# Reshaping a nanobody against a Tenacibaculum lipocalin

An aromatic phenylalanine ring lies near a pair of acidic aspartates on the strands of our target, a lipocalin family protein from Tenacibaculum. The binder is a nanobody (VHH) of 121 residues, with the variable loops CDR1, CDR2 and CDR3.

Target sequence: MKKTILKTMVLAISSLYFTSCSSSDEEPTSNLELSGIWKYQQKLVDGVDKLDDCQRKSTSNIKANGTFESTFYLETNGDCKIDDNVNGSWKRIDENKFKVVGKDVTINLINANKYELLINNQSNYKEVWIKQ

Starting nanobody: QVQLVESGGGLVQAGGSLRLSCAASGFSINVWRMEWYRQAPGKEREGVASIGASGHGTRYADSVKGRFTISRDNAKNTVYLQMNSLKPEDTAVYYCNVGSSKLPGLKLNYWGQGTQVTVSA

Here is the predicted structure of the unmutated complex.
């Protein structure tokens, strides 16, 4: 029966498709979505942005290897100067849960060029970072 | 078991020098801005000096500028305050603490016992 043989071959072909190993969940791939240079856009406390133009020059270079380097600016005597440079580690714990220098935070990627950072049990605090 | 232990205080004549130390344990200071504060009797605690995690962004109260120097040794988890040309007005209990964190979600609300500095005329 020629039709019966065709039905059997289709089922075999279908099972072969399901044995293909393709994953986008690998840790290097998930780390890549946060990697890059980010600019400090807003620090919202009770819905009010606390950053000035000098502080908005601040950057964070987030690397897929689980390290980061941040440069923070602050106005001193009328001049916008580097106030601190911080190097540290970060690690994904879950989909949107991270440890940054050992502290638990939530990072929500709004899109490829914007994330929001939340602190657990501090609903009045949000940071907004934009990809450079 | 976060601890901040201040030491190096004492009695000194006006014009003298002291070096304070702040030993931290239970956390690493290497990502924290560190600050020195003082409290004279009957007054509120006031900031004296501040230093960023990498040593950038040192800041001083006007009353101590040019006389005091803040420094840090992250490998020893320790912060220092070199106090020169001491005045009777510098008499206080001195404390160290973490400053405002630049990193998200990092906050410590902890004070040590401090170290007494007494400057006699």
């Amino acid at each position: 029966m020629k039709k019966t043989i065709l039905k059997t071959m289709v089922l075999a072909i279908s099972s072969l498709y399901f044995t293909s190993c393709s994953s986008s969940d690998e840790e290097p791939t998930s780390n890549l979505e946060l990697s890059g240079i980010w600019k400090y856009q807003q620090k919202l406390v009770d819905g009010v942005d606390k950053l000035d133009d000098c502080q908005r020059k601040s950057t964070s270079n987030i690397k897929a290897n689980g390290t980061f380097e941040s440069t923070f600016y602050l106005e001193t005597n009328g001049d916008c100067k580097i106030d601190d440079n911080v190097n540290g580690s970060w690690k994904r714990i879950d989909e949107n849960k991270f440890k940054v220098v050992g502290k638990d935070v939530t990072i929500n990627l709004i899109n490829a060029n914007k994330y929001e950072l939340l602190i657990n049990n501090q609903s009045n605090y949000k940071e907004v970072w934009i990809k450079q | 078991q976060v601890q901040l232990v201040e030491s190096g205080g004492g009695l000194v004549q006006a014009g003298g020098s002291l070096r304070l130390s702040c030993a931290a344990s239970g956390f690493s200071i290497n990502v924290w801005r560190m600050e020195w504060y003082r409290q004279a009797p009957g007054k509120e605690r006031e900031g004296v000096a501040s230093i960023g995690a990498s040593g950038h962004g040192t800041r001083y109260a006007d009353s101590v500028k040019g006389r005091f120097t803040i420094s840090r040794d992250n490998a020893k988890n320790t912060v220092y305050l070199q106090m020169n040309s001491l005045k009777p007005e510098d008499t206080a209990v001195y404390y160290c603490n973490v400053g405002s964190s630049k990193l998200p979600g990092l906050k410590l609300n902890y004070w040590g016992q401090g170290t007494q500095v007494t400057v006699s005329a």

Every structure and every shift in binding here comes from computation rather than measurement. Numbering runs sequentially along each chain and follows no antibody scheme. Each candidate is made from, and compared with, the best design so far, called the incumbent.

## Candidate 1: p.Gly105Trp

Does p.Gly105Trp in CDR3 sacrifice binding strength?

Prediction: No, strength improves, and this becomes the incumbent. The starting design has no reliable placement on the target. Tryptophan packs against target Val100, Lys103, Val105, Leu117 and Ile119 and hydrogen-bonds to the Val100 backbone. Its broad ring probably anchors the loop on this largely nonpolar patch, as glycine cannot.

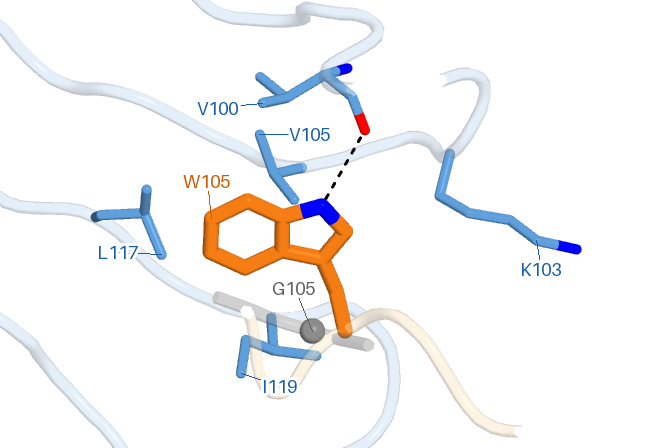
The p.Gly105Trp site, with the old residue gray, the new one orange, and target Val100, Lys103, Val105, Leu117 and Ile119 blue. The close-ups each come from a single predicted structure, whose polar contacts are dashed; only those that persist from model to model count as bonds in the text.

## Candidate 2: p.Leu103Pro

Is p.Leu103Pro in CDR3 something I'd regret ordering?

Prediction: Probably; binding gets worse, so leucine stays. It rests against target Val86, whereas the proline variant cannot be placed with confidence. Proline's short ring and restricted backbone may both be unsuitable here.

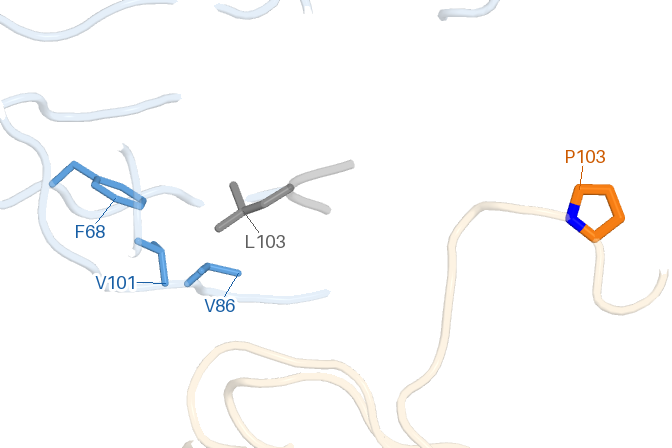
The p.Leu103Pro variant laid onto the earlier pose, beside target Phe68, Val86 and Val101.

## Candidate 3: p.Trp105Arg

Does binding survive p.Trp105Arg in CDR3 intact?

Prediction: No, it weakens sharply, and tryptophan is kept. Its packing around target Val100, Val105, Leu117 and Ile119 gives way to an uncertain pose. Arginine is also large, but its flexible, charged side chain seems a poor match for these hydrocarbon surfaces.

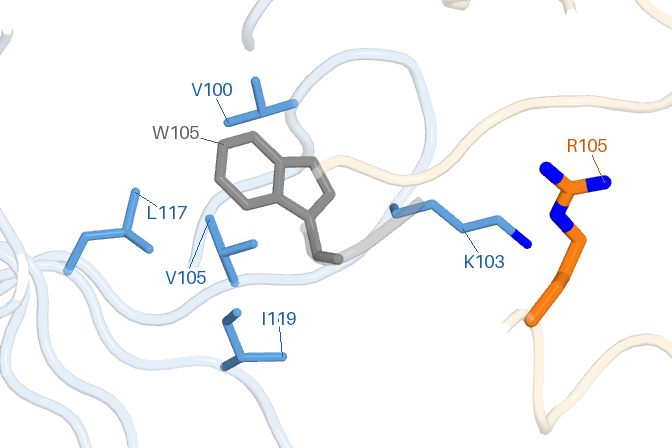
The p.Trp105Arg variant overlaid on the earlier pose, with target Val100, Lys103, Val105, Leu117 and Ile119.

## Candidate 4: p.Pro104Tyr

Does the CDR3 variant p.Pro104Tyr lose affinity for the target?

Prediction: Yes, much affinity is lost, and the incumbent stands. Proline lies against target Ile119 and Tyr125; with tyrosine, no dependable arrangement emerges. In this version of the loop, proline's rigidity may help position the binder's neighboring Trp105.

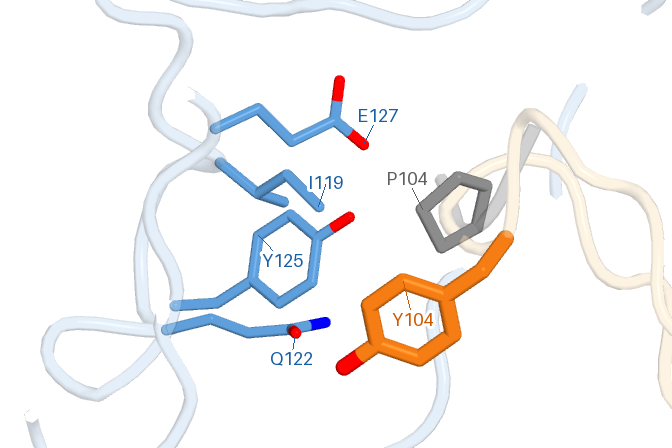
The p.Pro104Tyr site with target Ile119, Gln122, Tyr125 and Glu127.

## Candidate 5: p.Ala53Phe

Can you say whether p.Ala53Phe in CDR2 raises binding?

Prediction: It doesn't; it lowers it greatly, so alanine remains. Alanine's backbone hydrogen-bonds to target Asp84, while the phenylalanine variant finds no convincing fit. Such a close backbone approach may leave no room for a ring.

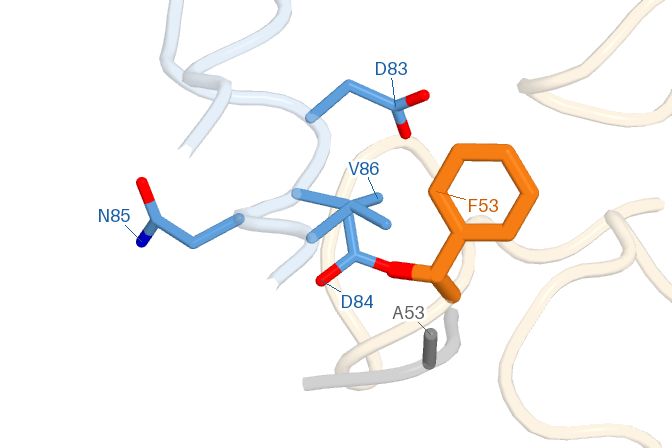
The p.Ala53Phe site with target Asp83, Asp84, Asn85 and Val86.

## Candidate 6: p.Gly52Asp

Does p.Gly52Asp in CDR2 sacrifice binding strength?

Prediction: Yes, a great deal, and glycine is retained. It only grazes target Asp84, yet replacing it leaves the pose unresolved. Adding a side chain may crowd the loop, and a negative one could also be repelled by target Asp83 and Asp84.

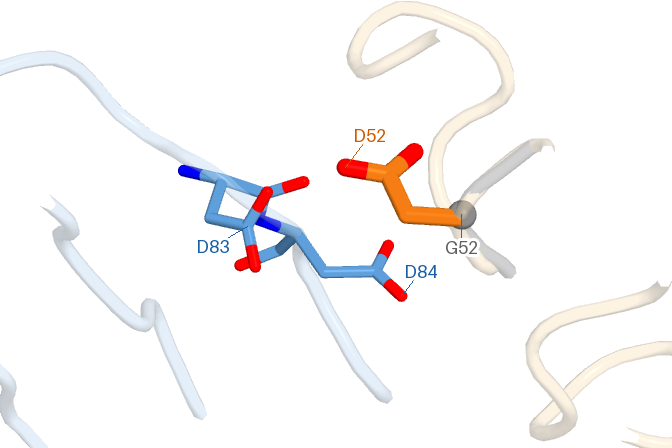
The p.Gly52Asp variant superimposed on the earlier pose, near target Asp83 and Asp84.

## Candidate 7: p.Ser54Thr

As far as binding goes, would I regret ordering p.Ser54Thr in CDR2?

Prediction: Probably; binding gets far worse, and the candidate is dropped. Serine hydrogen-bonds to target Asp84 through both backbone and side chain, and it touches target Asn85 and bonds to its backbone. Threonine preserves the hydroxyl but yields no trustworthy pose, perhaps because it branches so close to the main chain.

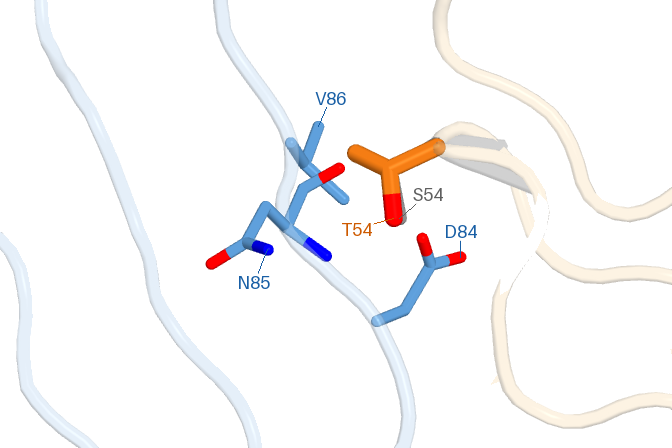
The p.Ser54Thr variant laid onto the earlier pose, with target Asp84, Asn85 and Val86.

## Candidate 8: p.Ser54Asn

Does binding survive p.Ser54Asn in CDR2 intact?

Prediction: Yes, and it improves, giving a new incumbent. Asparagine gives up serine's bonds to target Asp84, keeps the packing and backbone bond at target Asn85, and adds hydrogen bonds to the side chains of target Asn85 and Asn87. An amide can both donate and accept such bonds, which may suit these partners. Elsewhere, binder Leu103 loses contact with target Val86.

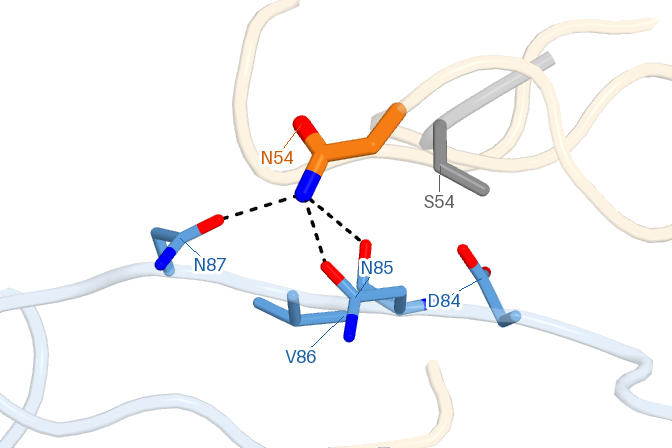
The p.Ser54Asn site with target Asp84, Asn85, Val86 and Asn87.

## Candidate 9: p.Pro104Arg

Does the CDR3 variant p.Pro104Arg lose affinity?

Prediction: Yes, affinity falls steeply, and the incumbent holds. Proline's contacts with target Ile119 and Tyr125 give way to an ill-defined complex. As with tyrosine, losing a backbone constraint may unsettle the loop in its present form.

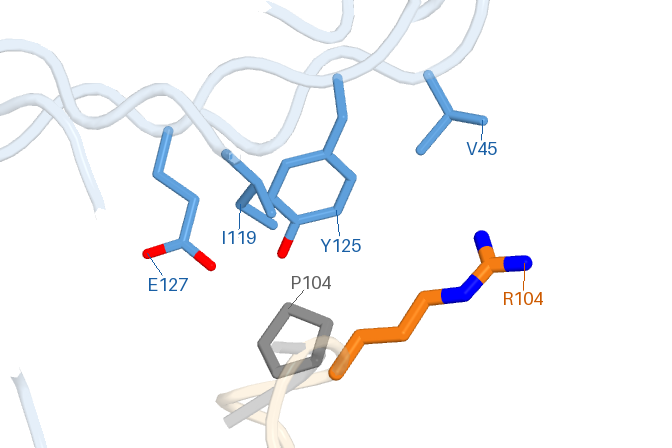
The p.Pro104Arg site with target Val45, Ile119, Tyr125 and Glu127.

## Candidate 10: p.Leu106Ile

Would you say that p.Leu106Ile in CDR3 raises binding?

Prediction: It doesn't; it lowers it severely, so leucine stays. Leucine nestles against target Val101 and Lys103, but its isomer leaves the nanobody without a credible placement. Since the two match in size and are both nonpolar, the position of the branch probably matters.

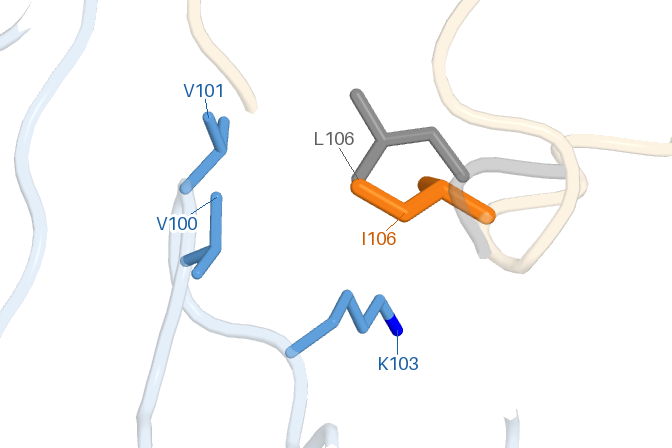
The p.Leu106Ile site with target Val100, Val101 and Lys103.

## Candidate 11: p.Asn54Gln

Does p.Asn54Gln in CDR2 sacrifice binding strength?

Prediction: No, strength improves, and glutamine is carried forward. The longer amide still leans on target Asn85 but loses the hydrogen bonds to target Asn85 and Asn87, while binder Leu103 regains target Val86. That restored packing may compensate, although the contacts do not fully explain the gain.

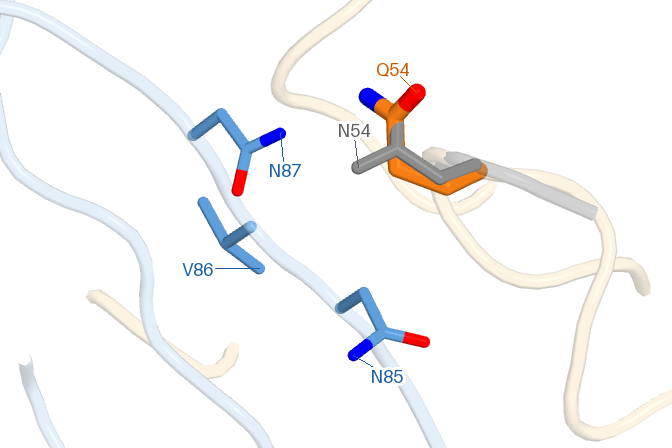
The p.Asn54Gln site with target Asn85, Val86 and Asn87.

## Candidate 12: p.Lys102Tyr

Is p.Lys102Tyr in CDR3 an order I'd regret?

Prediction: Probably; binding gets much worse, and the incumbent stands. Lysine packs against target Phe72, Asp84 and Val86 and forms a salt bridge with target Asp83. Tyrosine touches Phe72 and both aspartates, trading that bridge for a hydrogen bond. The pose shifts, and binder Arg33 loses its salt bridge to target Asp84. In this setting, the ring may not repay the lost charge pairing.

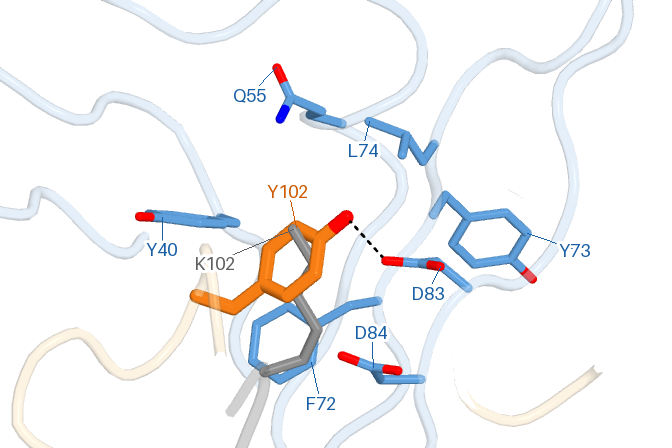
The p.Lys102Tyr site, with the old binder laid onto the new pose, near target Phe72, Tyr73, Leu74, Asp83 and Asp84.

## Candidate 13: p.Pro104Arg alongside Gln54

Does binding survive p.Pro104Arg intact now that the binder carries Gln54?

Prediction: No, it weakens greatly, and the candidate is set aside. Proline contacts target Ile119 and Tyr125, whereas arginine keeps only Tyr125. The nanobody moves, and its Arg33 loses the salt bridge to target Asp84, suggesting that the disturbance spreads beyond CDR3.

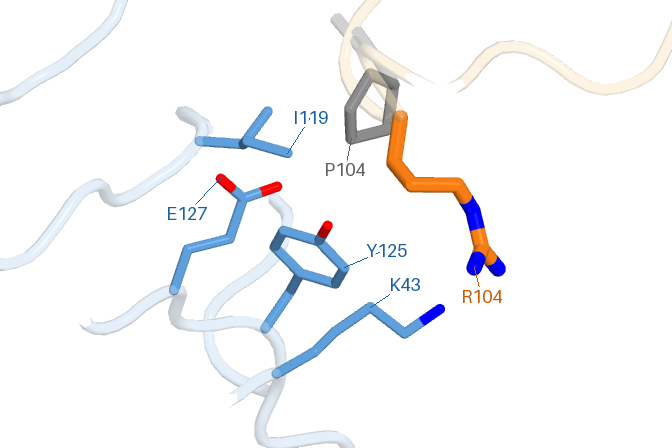
The p.Pro104Arg site with target Lys43, Ile119, Tyr125 and Glu127.

## Candidate 14: p.Gln54Asn, p.Lys102Tyr and p.Leu108Lys

Does a variant combining p.Gln54Asn in CDR2 with p.Lys102Tyr and p.Leu108Lys in CDR3 lose affinity?

Prediction: Yes, the loss is large, and the incumbent is unchanged. Binder Asn54 swaps packing on target Asn85 for hydrogen bonds to target Asn85 and Asn87. Binder Tyr102 again replaces the salt bridge to target Asp83 with a hydrogen bond, and neither residue at binder position 108 makes lasting contact. Binder Arg33 again loses its bridge to target Asp84. This resembles candidate 12, but no single replacement can be assigned the blame.

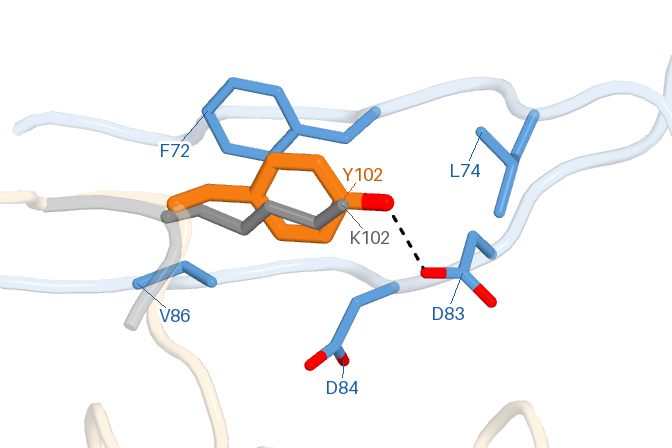
The p.Lys102Tyr site in this combination, with target Phe72, Leu74, Asp83, Asp84 and Val86.

## Candidate 15: p.Ser100Pro, p.Lys102Tyr and p.Pro104Arg

Can you say whether p.Ser100Pro, p.Lys102Tyr and p.Pro104Arg, all in CDR3, together raise binding?

Prediction: They do, and all three enter the incumbent. Binder Tyr102 packs against target Phe72, Asp83 and Asp84, with a hydrogen bond to Asp83 in place of lysine's salt bridge. Binder Arg104 now keeps both of proline's partners, target Ile119 and Tyr125. Binder position 100 makes no consistent contact before or after.

Tyr102 and Arg104 each greatly lower predicted binding alone, so context matters. Pro100 may shape the loop to accommodate them, but neither it alone nor the pair without it is tested, so the credit belongs to the combination.

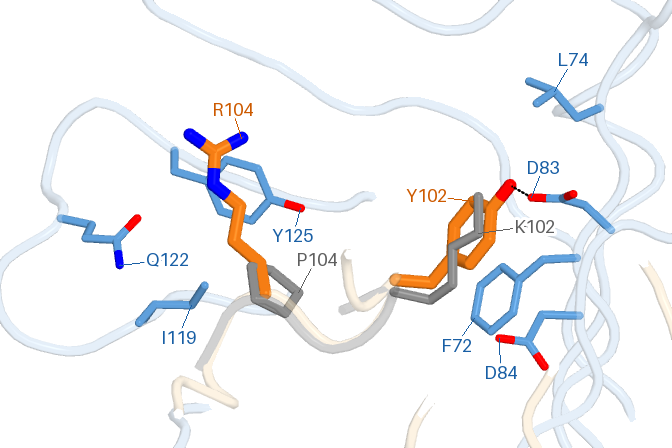
The p.Lys102Tyr and p.Pro104Arg sites with target Phe72, Asp83, Asp84, Ile119 and Tyr125.

## Candidate 16: p.Gly52Tyr

Does p.Gly52Tyr in CDR2 sacrifice binding strength?

Prediction: Yes, heavily, so glycine remains. It just brushes target Asp83 and Asp84, and tyrosine leaves the placement in doubt. A neutral ring and an acid both fare badly here, suggesting a need for glycine's small size or backbone freedom.

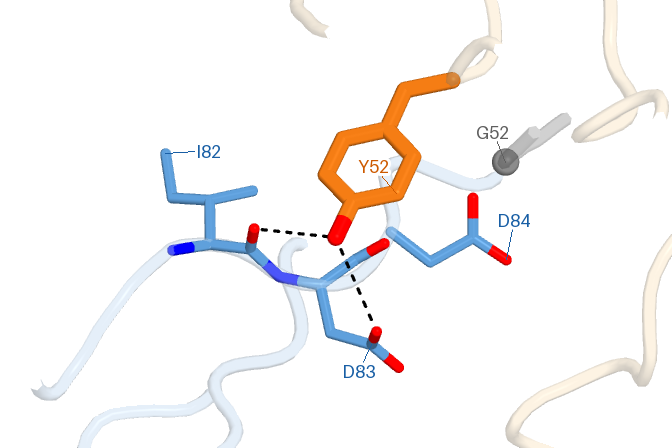
The p.Gly52Tyr site with target Ile82, Asp83 and Asp84.

## Candidate 17: p.Tyr102Met

Would I regret ordering p.Tyr102Met in CDR3?

Prediction: Probably; binding gets far worse, and tyrosine stays. Methionine keeps target Phe72 but loses the packing on target Asp83 and Asp84 and the hydrogen bond to Asp83. Binder Leu103 gains contact with Phe72, but binder His56 loses its hydrogen bond to target Asn85. Binder Arg104 leaves target Ile119 and approaches the like charge of target Lys43. Nonpolar contact alone seems insufficient at position 102.

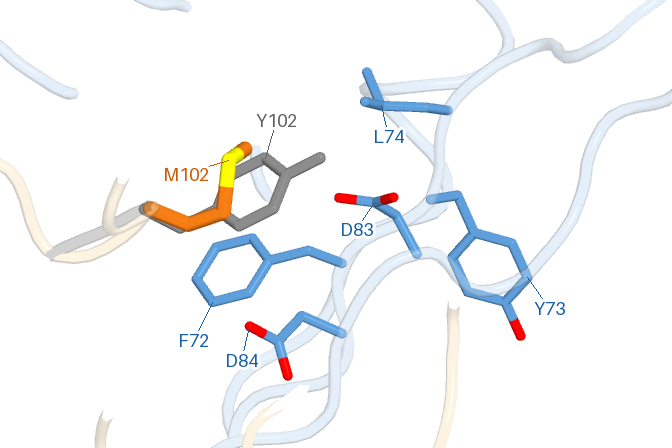
The p.Tyr102Met site with target Phe72, Tyr73, Leu74, Asp83 and Asp84.

## Candidate 18: p.Tyr102Phe

Does binding survive p.Tyr102Phe in CDR3 intact?

Prediction: No, it weakens drastically, and the incumbent is kept. Phenylalanine still packs against target Phe72, Asp83 and Asp84 and adds target Leu74, but it cannot make the hydrogen bond to Asp83. Binder Arg104 also loses target Ile119. Only a hydroxyl is removed, so its bond probably helps hold the loop in place.

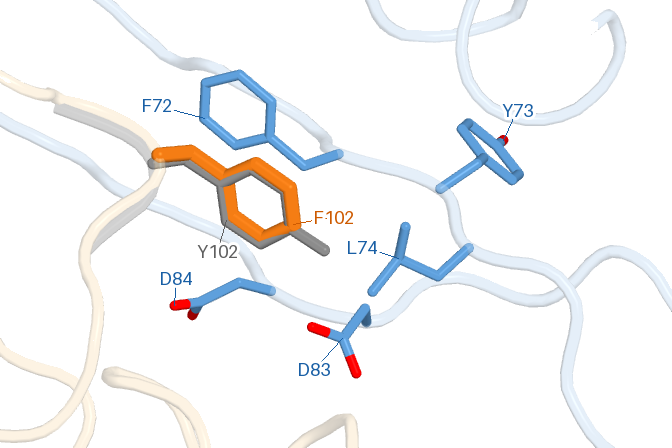
The p.Tyr102Phe site with target Phe72, Tyr73, Leu74, Asp83 and Asp84.

## The resulting design and what this target wants

Candidate 15 is the best overall, with a confidently modelled interface and far better predicted binding than the start. It carries p.Ser54Gln, p.Ser100Pro, p.Lys102Tyr, p.Pro104Arg and p.Gly105Trp.

Final nanobody: QVQLVESGGGLVQAGGSLRLSCAASGFSINVWRMEWYRQAPGKEREGVASIGAQGHGTRYADSVKGRFTISRDNAKNTVYLQMNSLKPEDTAVYYCNVGPSYLRWLKLNYWGQGTQVTVSA

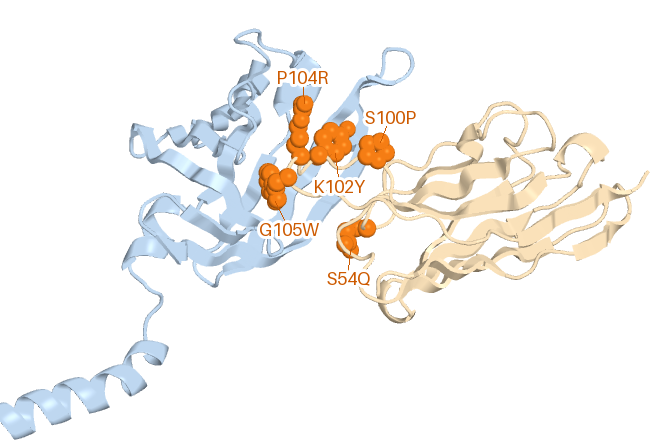
The whole final complex, with the target pale blue, the binder pale orange and the side chains that differ from the start as orange spheres.

In CDR3, the predictions favor a large aromatic, Trp105, on the target's nonpolar patch around Val100, Val105, Leu117 and Ile119. Binder Leu103 extends the packing to target Phe68 and Val86, and binder Leu106 to target Val101 and Lys103. Binder position 102 does best with a side chain that both touches target Phe72 and makes a polar bond to target Asp83. Lysine serves in the earlier loop, while tyrosine is favored only in the combination with binder Pro100 and Arg104.

In CDR2, the predictions favor small residues at 52 and 53 and an amide at 54, preferably glutamine, against target Asn85. Around them, binder Arg33 and Arg59 pair with target Asp83 in the final model, binder His56 meets target Ile82 and Asn85, and binder Val31 touches target Val86 and Val101, though none of these is tested by replacement.

The predictions argue against bulk at binder positions 52 and 53, an acid at 52, branching near the backbone at 54 or 106, a purely nonpolar residue at 102, proline at 103, arginine at 105, and replacing Pro104 on its own.